Designing a minibinder for TusB

The target is sulfurtransferase complex subunit TusB from Acinetobacter.

Target sequence: MSTLFLIQSDFAATPHILNKLQSLYMQDDFIILMGEAVQFITDAFLQTLNKIYLLETDCDTLMNLDIKNIEIIQYQDFAKLCIQHTRCISLK

Starting binder: MKEEIIEVLKAFLEKAKNGESFDELLIEYRRRYGDDEEISENSLYFILDMIEELAETGMPYEEKAKELEKAIEAAENA

Predicted complex (target, then binder):
């Protein structure tokens, strides 16, 4: 069973939240980044992961970044992910 | 949980169709479901977080409604 993590902490809190995520994350867990937290996509821990989900509306703020481990999703995909995972953890 | 998620999405769809703010309904759902923890294990809270994100976009209510309609269809078919 895999966990779906949602990270949408504000800019100042996100480094701490990412440290907490690192302590909870298990192989094959899923991560959605939203809001101001998206600015931390280049974080060293996040870049070790196979895939991180971003909402389409959030990636315009990251113009011209060449990041290879992200998957752009729409709100409909978000809703589907929430239904498909029995354990969803929001870190704030 | 699927049925609850769809009900919530439909409630916000009606707000968007009427050009009404999501704010009061978001507050009511968060109070009704009573989660003030740093860690939430209920996917309903994820849907509320998604809706809050949608509310903070600059997109017109008509576009917000289209997004909610797509999300409802995806949830019904999931």
């Amino acid at each position: 069973m895999s966990t779906l993590f949602l990270i949408q902490s504000d800019f100042a809190a996100t480094p701490h939240i990412l440290n907490k995520l690192q302590s909870l994350y298990m192989q094959d867990d899923f991560i959605i980044l939203m809001g101001e937290a998206v600015q931390f996509i280049t974080d060293a821990f996040l870049q070790t992961l196979n895939k991180i989900y971003l909402l389409e509306t959030d990636c315009d703020t990251l113009m011209n970044l060449d990041i290879k481990n992200i998957e752009i999703i729409q709100y409909q995909d978000f809703a589907k992910l929430c239904i498909q995972h029995t354990r969803c953890i929001s870190l704030k | 949980m699927k049925e609850e998620i769809i009900e919530v999405l439909k409630a916000f769809l009606e707000k968007a169709k009427n050009g009404e703010s999501f704010d009061e309904l978001l507050i009511e759902y968060r109070r009704r479901y009573g989660d003030d923890e740093e860690i939430s294990e209920n996917s309903l809270y994820f849907i509320l977080d998604m809706i809050e994100e949608l509310a903070e976009t600059g997109m017109p209510y008509e576009e917000k409604a289209k997004e909610l309609e797509k999300a409802i269809e995806a949830a019904e078919n999931a």

All structures and binding effects here are computed predictions, not measurements.

1. Problem: In the starting baseline, binder Glu38 forms a salt bridge with target Lys20, while Asn42 grazes the target's Cys88 and Ala74 and Ala78 touch its Gln76 and Ile83. How does E38Q+N42Q+A74W+A78D fare? Solution: It ranks far lower, with no reliable pose. Lost charge pairing, added bulk or a carboxylate beside Ile83 could each be responsible.

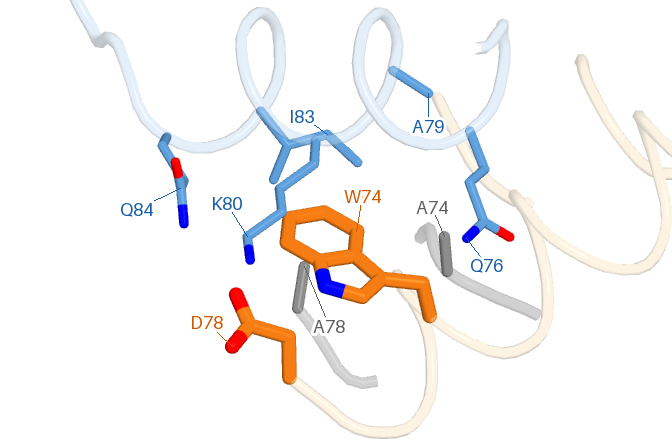
A74W+A78D near target Gln76 and Ile83, with old side chains gray, new ones orange and target residues blue. Throughout, dashed lines are the polar contacts of just the one model drawn; the discussion ignores those that don't recur across predictions.

2. Problem: Binder Phe46, on helix 3, sits in a pocket including target Leu4, Leu6, Phe78, Cys82 and Cys88. What does F46Y do? Solution: Predicted binding is far weaker, and the placement becomes uncertain. This largely nonpolar pocket probably lacks room or a partner for the hydroxyl.

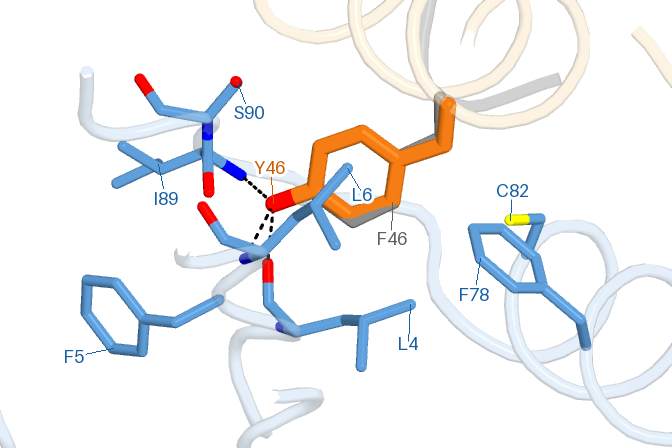
F46Y with target Leu4, Leu6, Phe78 and Cys82.

3. Problem: Binder Phe46 fills that pocket, and Leu54 rests on target Tyr75. What about F46Y+L54P? Solution: The design ranks far lower and has no dependable pose. Tyrosine alone already does this, so any helix disruption by proline cannot be judged.

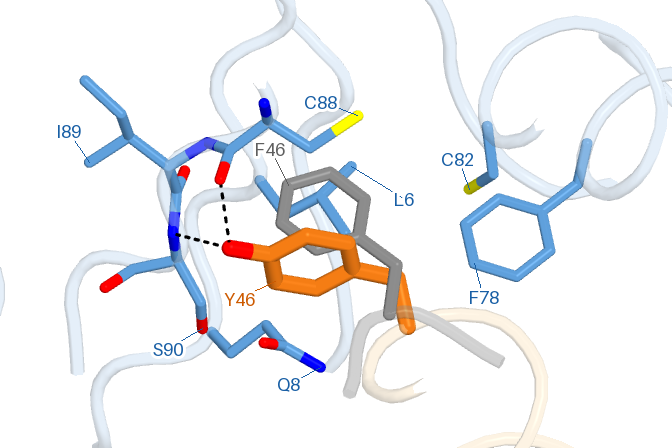
F46Y with target Leu6, Phe78 and Cys88.

4. Problem: Binder Asp49 touches target Leu6 and hydrogen-bonds to target Gln8. Does D49E matter? Solution: The ranking holds steady, and the baseline stays. Glutamate keeps both contacts, suggesting that either length suits, and binder Tyr45 now touches target Ser90.

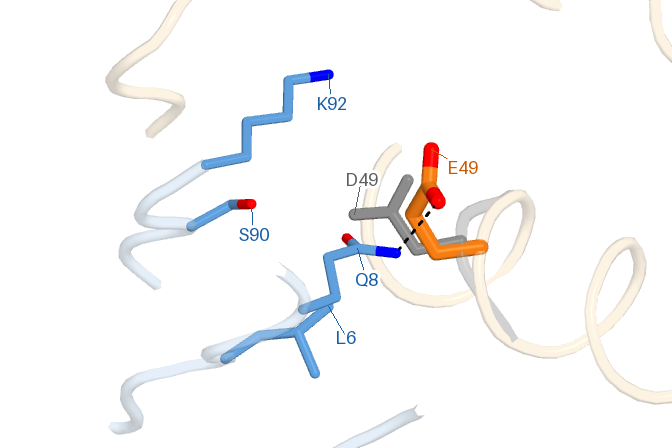
D49E with target Leu6 and Gln8.

5. Problem: Binder Glu53 lies against target Met34, close to target Asp58. What follows from E53N? Solution: Predicted binding is far stronger, making this the baseline. Asn53 contacts the target's Met34, Leu55 and Tyr75 and hydrogen-bonds to its Thr57 and Tyr75. The neutral amide likely relieves repulsion between two acids while supplying a hydrogen-bond donor.

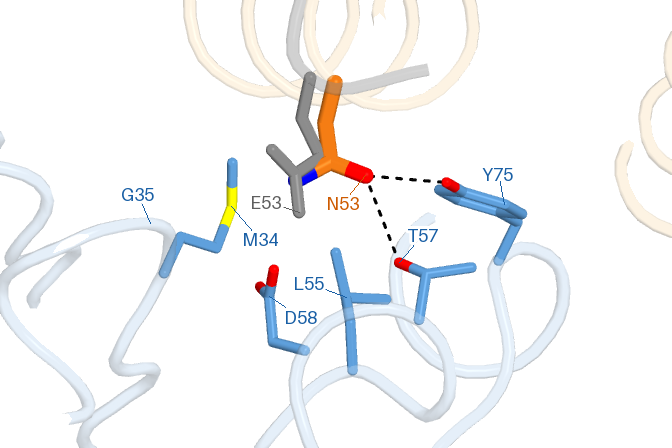
E53N with target Met34, Leu55, Thr57, Asp58 and Tyr75.

6. Problem: Binder Asp49 meets target Leu6 and Gln8, and binder Glu67 touches target Tyr75. How does D49E+E67R compare? Solution: It ranks about level and is not kept. These contacts persist, so charge at binder position 67 seems to matter little.

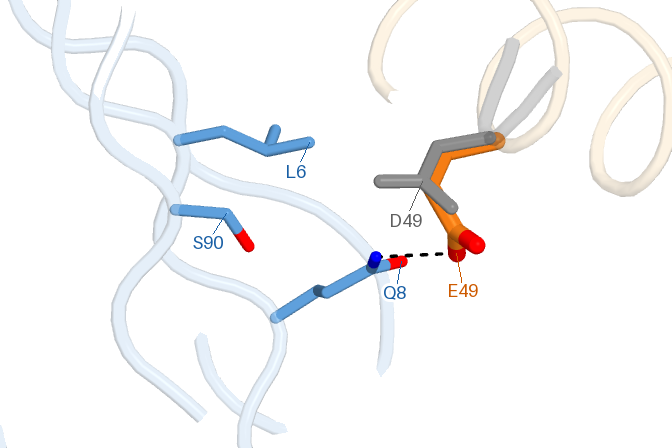
D49E with target Leu6, Gln8 and Ser90.

7. Problem: Binder Phe46 occupies the pocket, and Ala74 touches target Gln76. What happens with F46N+A74N? Solution: The ranking falls sharply, and no trustworthy pose emerges. A small polar amide in a greasy pocket is the likelier cause, though neither mutation is tested alone.

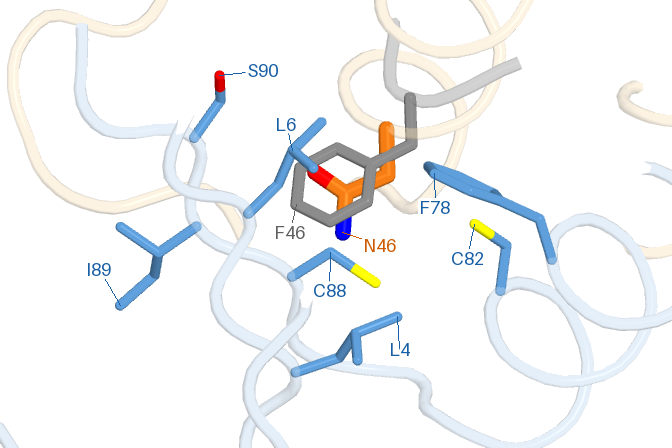
F46N with target Leu4, Leu6 and Phe78.

8. Problem: Binder Glu38 now only brushes target Lys20, and Ser40 pairs its backbone with target Cys88. Binder Met50 covers target Tyr75 and Phe78, and Lys70 touches target Gln76. How does E38A+S40L+M50V+K70S do? Solution: It ranks lower. Ala38 and Leu40 form backbone bonds with target Lys92 and Ser90, and Val50 and Ser70 keep their partners, but binder Phe46 loses target Phe5 and Phe78. Looser pocket packing may outweigh the gains.

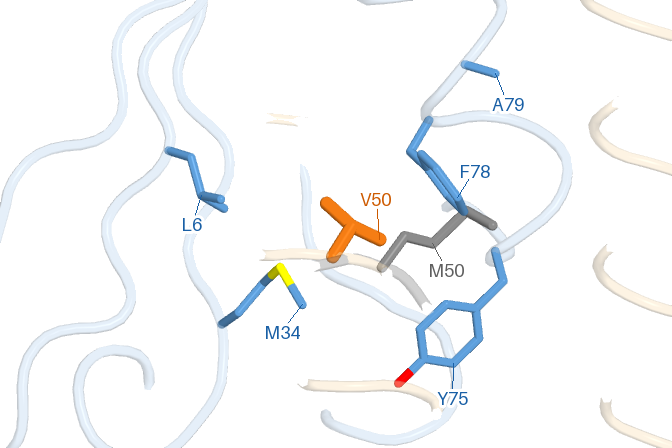
M50V with target Tyr75 and Phe78.

9. Problem: Binder Glu56 has no lasting contact with the target. What does E56K change? Solution: Predicted binding is essentially unchanged, as is the baseline. Lysine finds no partner either, which probably explains the indifference to charge.

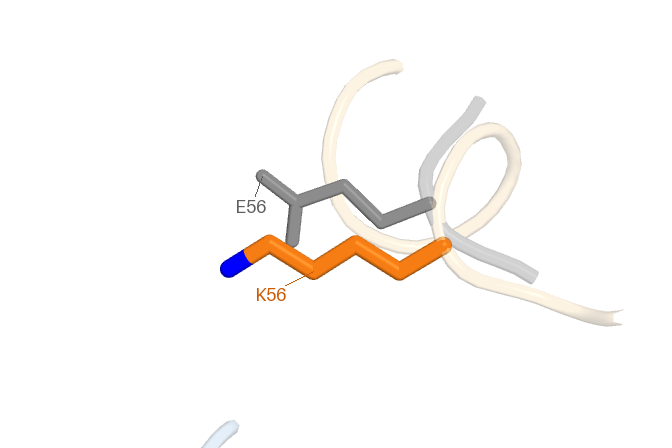
E56K, with no target residue near enough to draw.

10. Problem: Binder Phe46 holds the pocket and Glu67 touches target Tyr75, while Glu41 skims the target's Thr86 and Cys88 and Ala75 its Ile83. Where does E41T+F46L+E67V+A75F rank? Solution: Lower than the baseline. Leu46 stays in the pocket and Phe75 reaches target Ala79 and Ile83, but binder Asn53 loses its bond to target Thr57. The helices may shift, though no single mutation can be blamed.

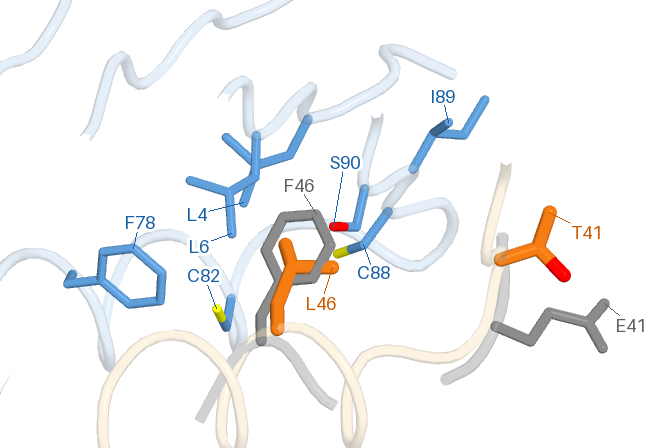
F46L+E41T with target Leu6, Phe78, Cys88 and Ile89.

11. Problem: Binder Ile39 grazes target Cys88, and Phe46 sits in the pocket. What comes of I39E+F46L? Solution: It ranks higher and becomes the baseline. Glu39 contacts target Ile89, Leu46 retains target Leu4, Leu6, Cys82, Cys88 and Ser90, and binder Asp49 gains a hydrogen bond to that serine. Leucine apparently suits the pocket, but the credit cannot be divided between the mutations.

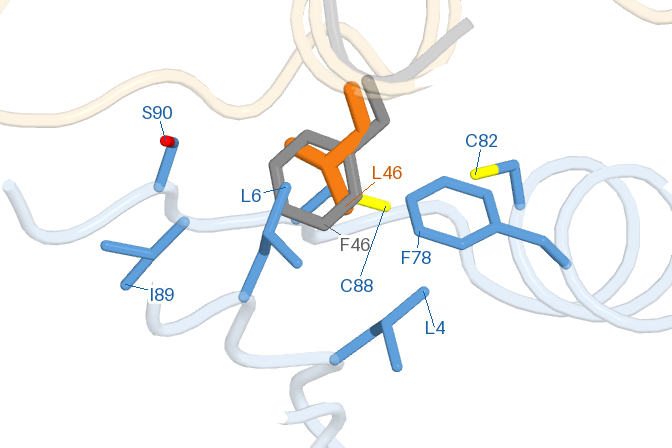
F46L with target Leu4, Leu6, Cys82 and Cys88.

12. Problem: Binder Ala75 only just reaches target Ile83. What is the effect of A75V? Solution: The ranking barely moves, so alanine stays. Valine contacts target Ala79 and Ile83, but binder Lys2 and Ile5 lose Ile83, perhaps an even trade.

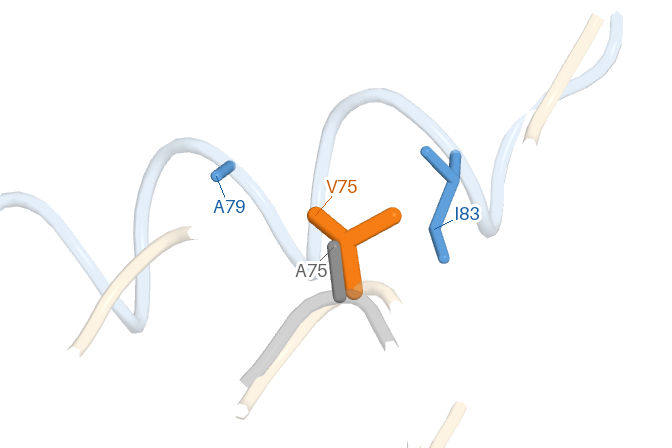
A75V with target Ala79 and Ile83.

13. Problem: Binder Leu46 lines the pocket, and Leu54 touches target Tyr75. How does L46Y+L54W perform? Solution: Predicted binding is much weaker, with no credible pose. This fits the earlier tyrosine results and leaves tryptophan's effect unknown.

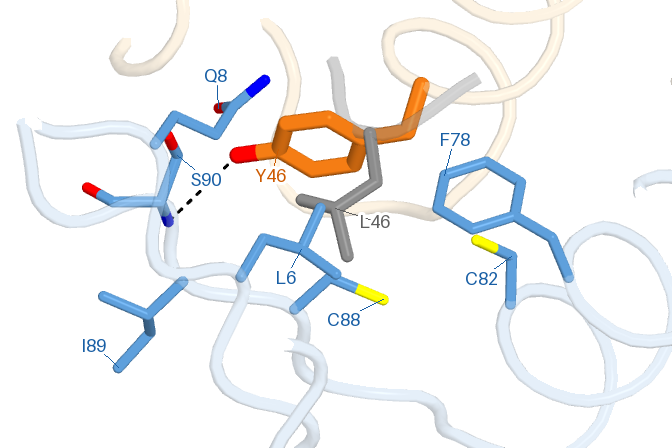
L46Y with target Leu6, Phe78 and Cys82.

14. Problem: Binder Ser43 lies against target Cys82 and Cys88. What does S43A do? Solution: It ranks about the same, leaving the baseline in place. Alanine keeps only Cys88, and the hydroxyl appears dispensable.

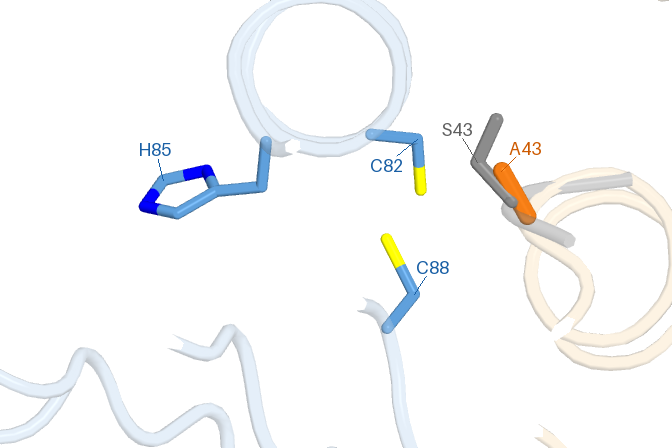
S43A with target Cys82 and Cys88.

15. Problem: Binder Ser40 brushes target Cys88 and Ile89, Ser43 touches the target's two pocket cysteines, and Asn42 and Tyr45 have no steady partners. How does S40K+N42S+S43A+Y45V fare? Solution: Predicted binding is far stronger, and this becomes the baseline. Lys40 and Ser42 form backbone hydrogen bonds with target Ser90 and Cys88. Binder Asp35 gains a salt bridge with target Lys92, and binder Glu38 reaches target His16 and Ile17. Better strand pairing is a plausible reason; S43A alone is neutral, and the other mutations are not separated.

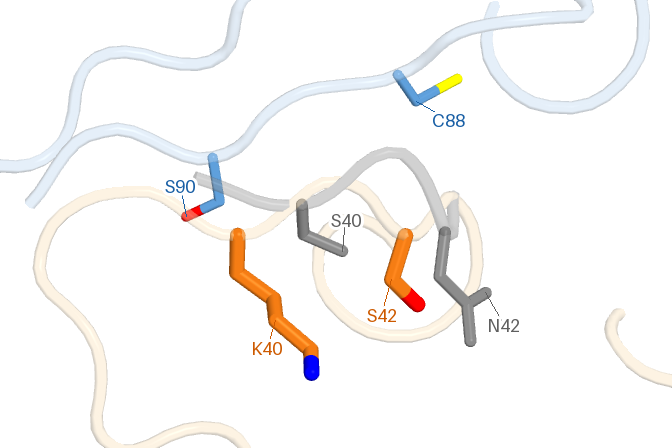
S40K+N42S with target Cys88 and Ser90, the old binder overlaid on the new pose.

16. Problem: Binder Glu41 touches target Ile89 and forms a salt bridge with target Arg87, while binder Lys70 touches target Gln76. What about E41Q+K70E? Solution: It ranks far lower and is dropped. Glu70 still touches Gln76, but Gln41 disengages, and binder Glu38 loses target His16, Ile17 and Lys20. The salt bridge may steady the whole strand, although K70E could contribute.

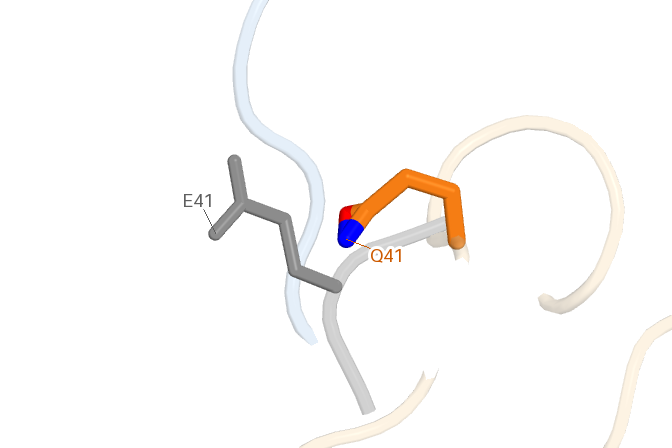
E41Q, with the old binder overlaid on the new pose and no target residue near enough to draw.

17. Problem: Binder Glu38 and Glu39 both form salt bridges with target Lys20, and Glu38 also bonds to target His16 and the backbone of target Lys92. How does E38M+E39S compare? Solution: Predicted binding is weaker. Neither new residue holds a contact, and binder Asp35 and Lys40 lose their bonds to target Lys92 and Ser90. The acids probably help anchor this end of the strand.

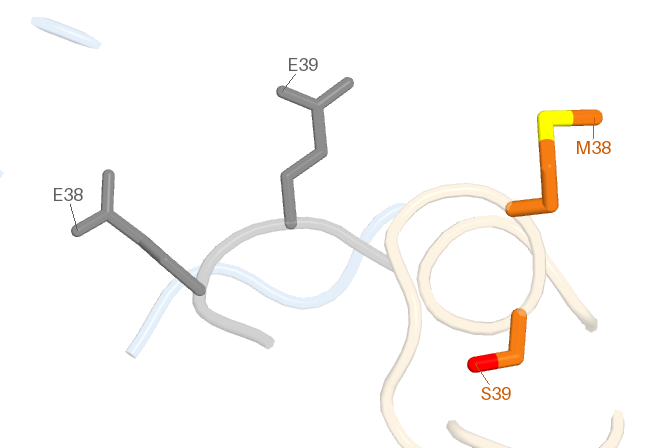
E38M+E39S, with the old binder overlaid on the new pose and no target residue near enough to draw.

Design 15 is the best overall, ranking far above the start with a confidently predicted interface. It carries I39E+S40K+N42S+S43A+Y45V+F46L+E53N.

Final binder: MKEEIIEVLKAFLEKAKNGESFDELLIEYRRRYGDDEEEKESALVLILDMIENLAETGMPYEEKAKELEKAIEAAENA

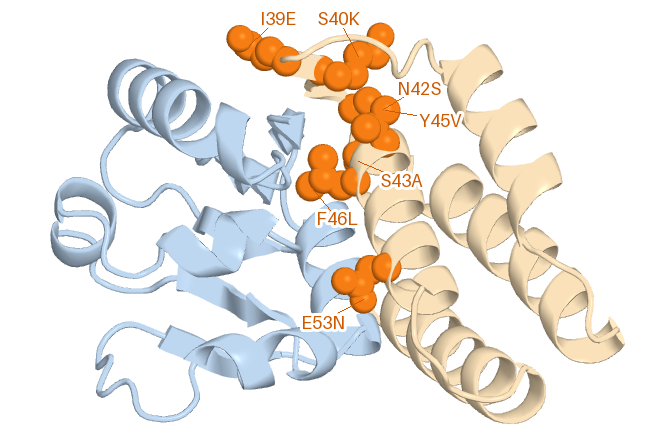
The final complex, with the target pale blue, the binder pale orange and side chains that differ from the start as orange spheres.

The predictions favor a nonpolar side chain, leucine or phenylalanine, at binder position 46, facing target Leu4, Leu6, Phe78 and Cys82. At binder position 53 they favor asparagine, which can hydrogen-bond to target Thr57 and Tyr75 without repelling target Asp58. They also favor a binder strand whose positions 40 and 42 pair with the backbone of target Ser90 and Cys88, with acids at 35, 38, 39 and 41 meeting target Lys92, Lys20 and Arg87. Binder position 49 accepts either acid beside target Gln8, and positions 43, 56, 67 and 75 tolerate some change. The choices to avoid are tyrosine and probably asparagine at 46, glutamate at 53, and stripping the acids from the strand and the loop before it.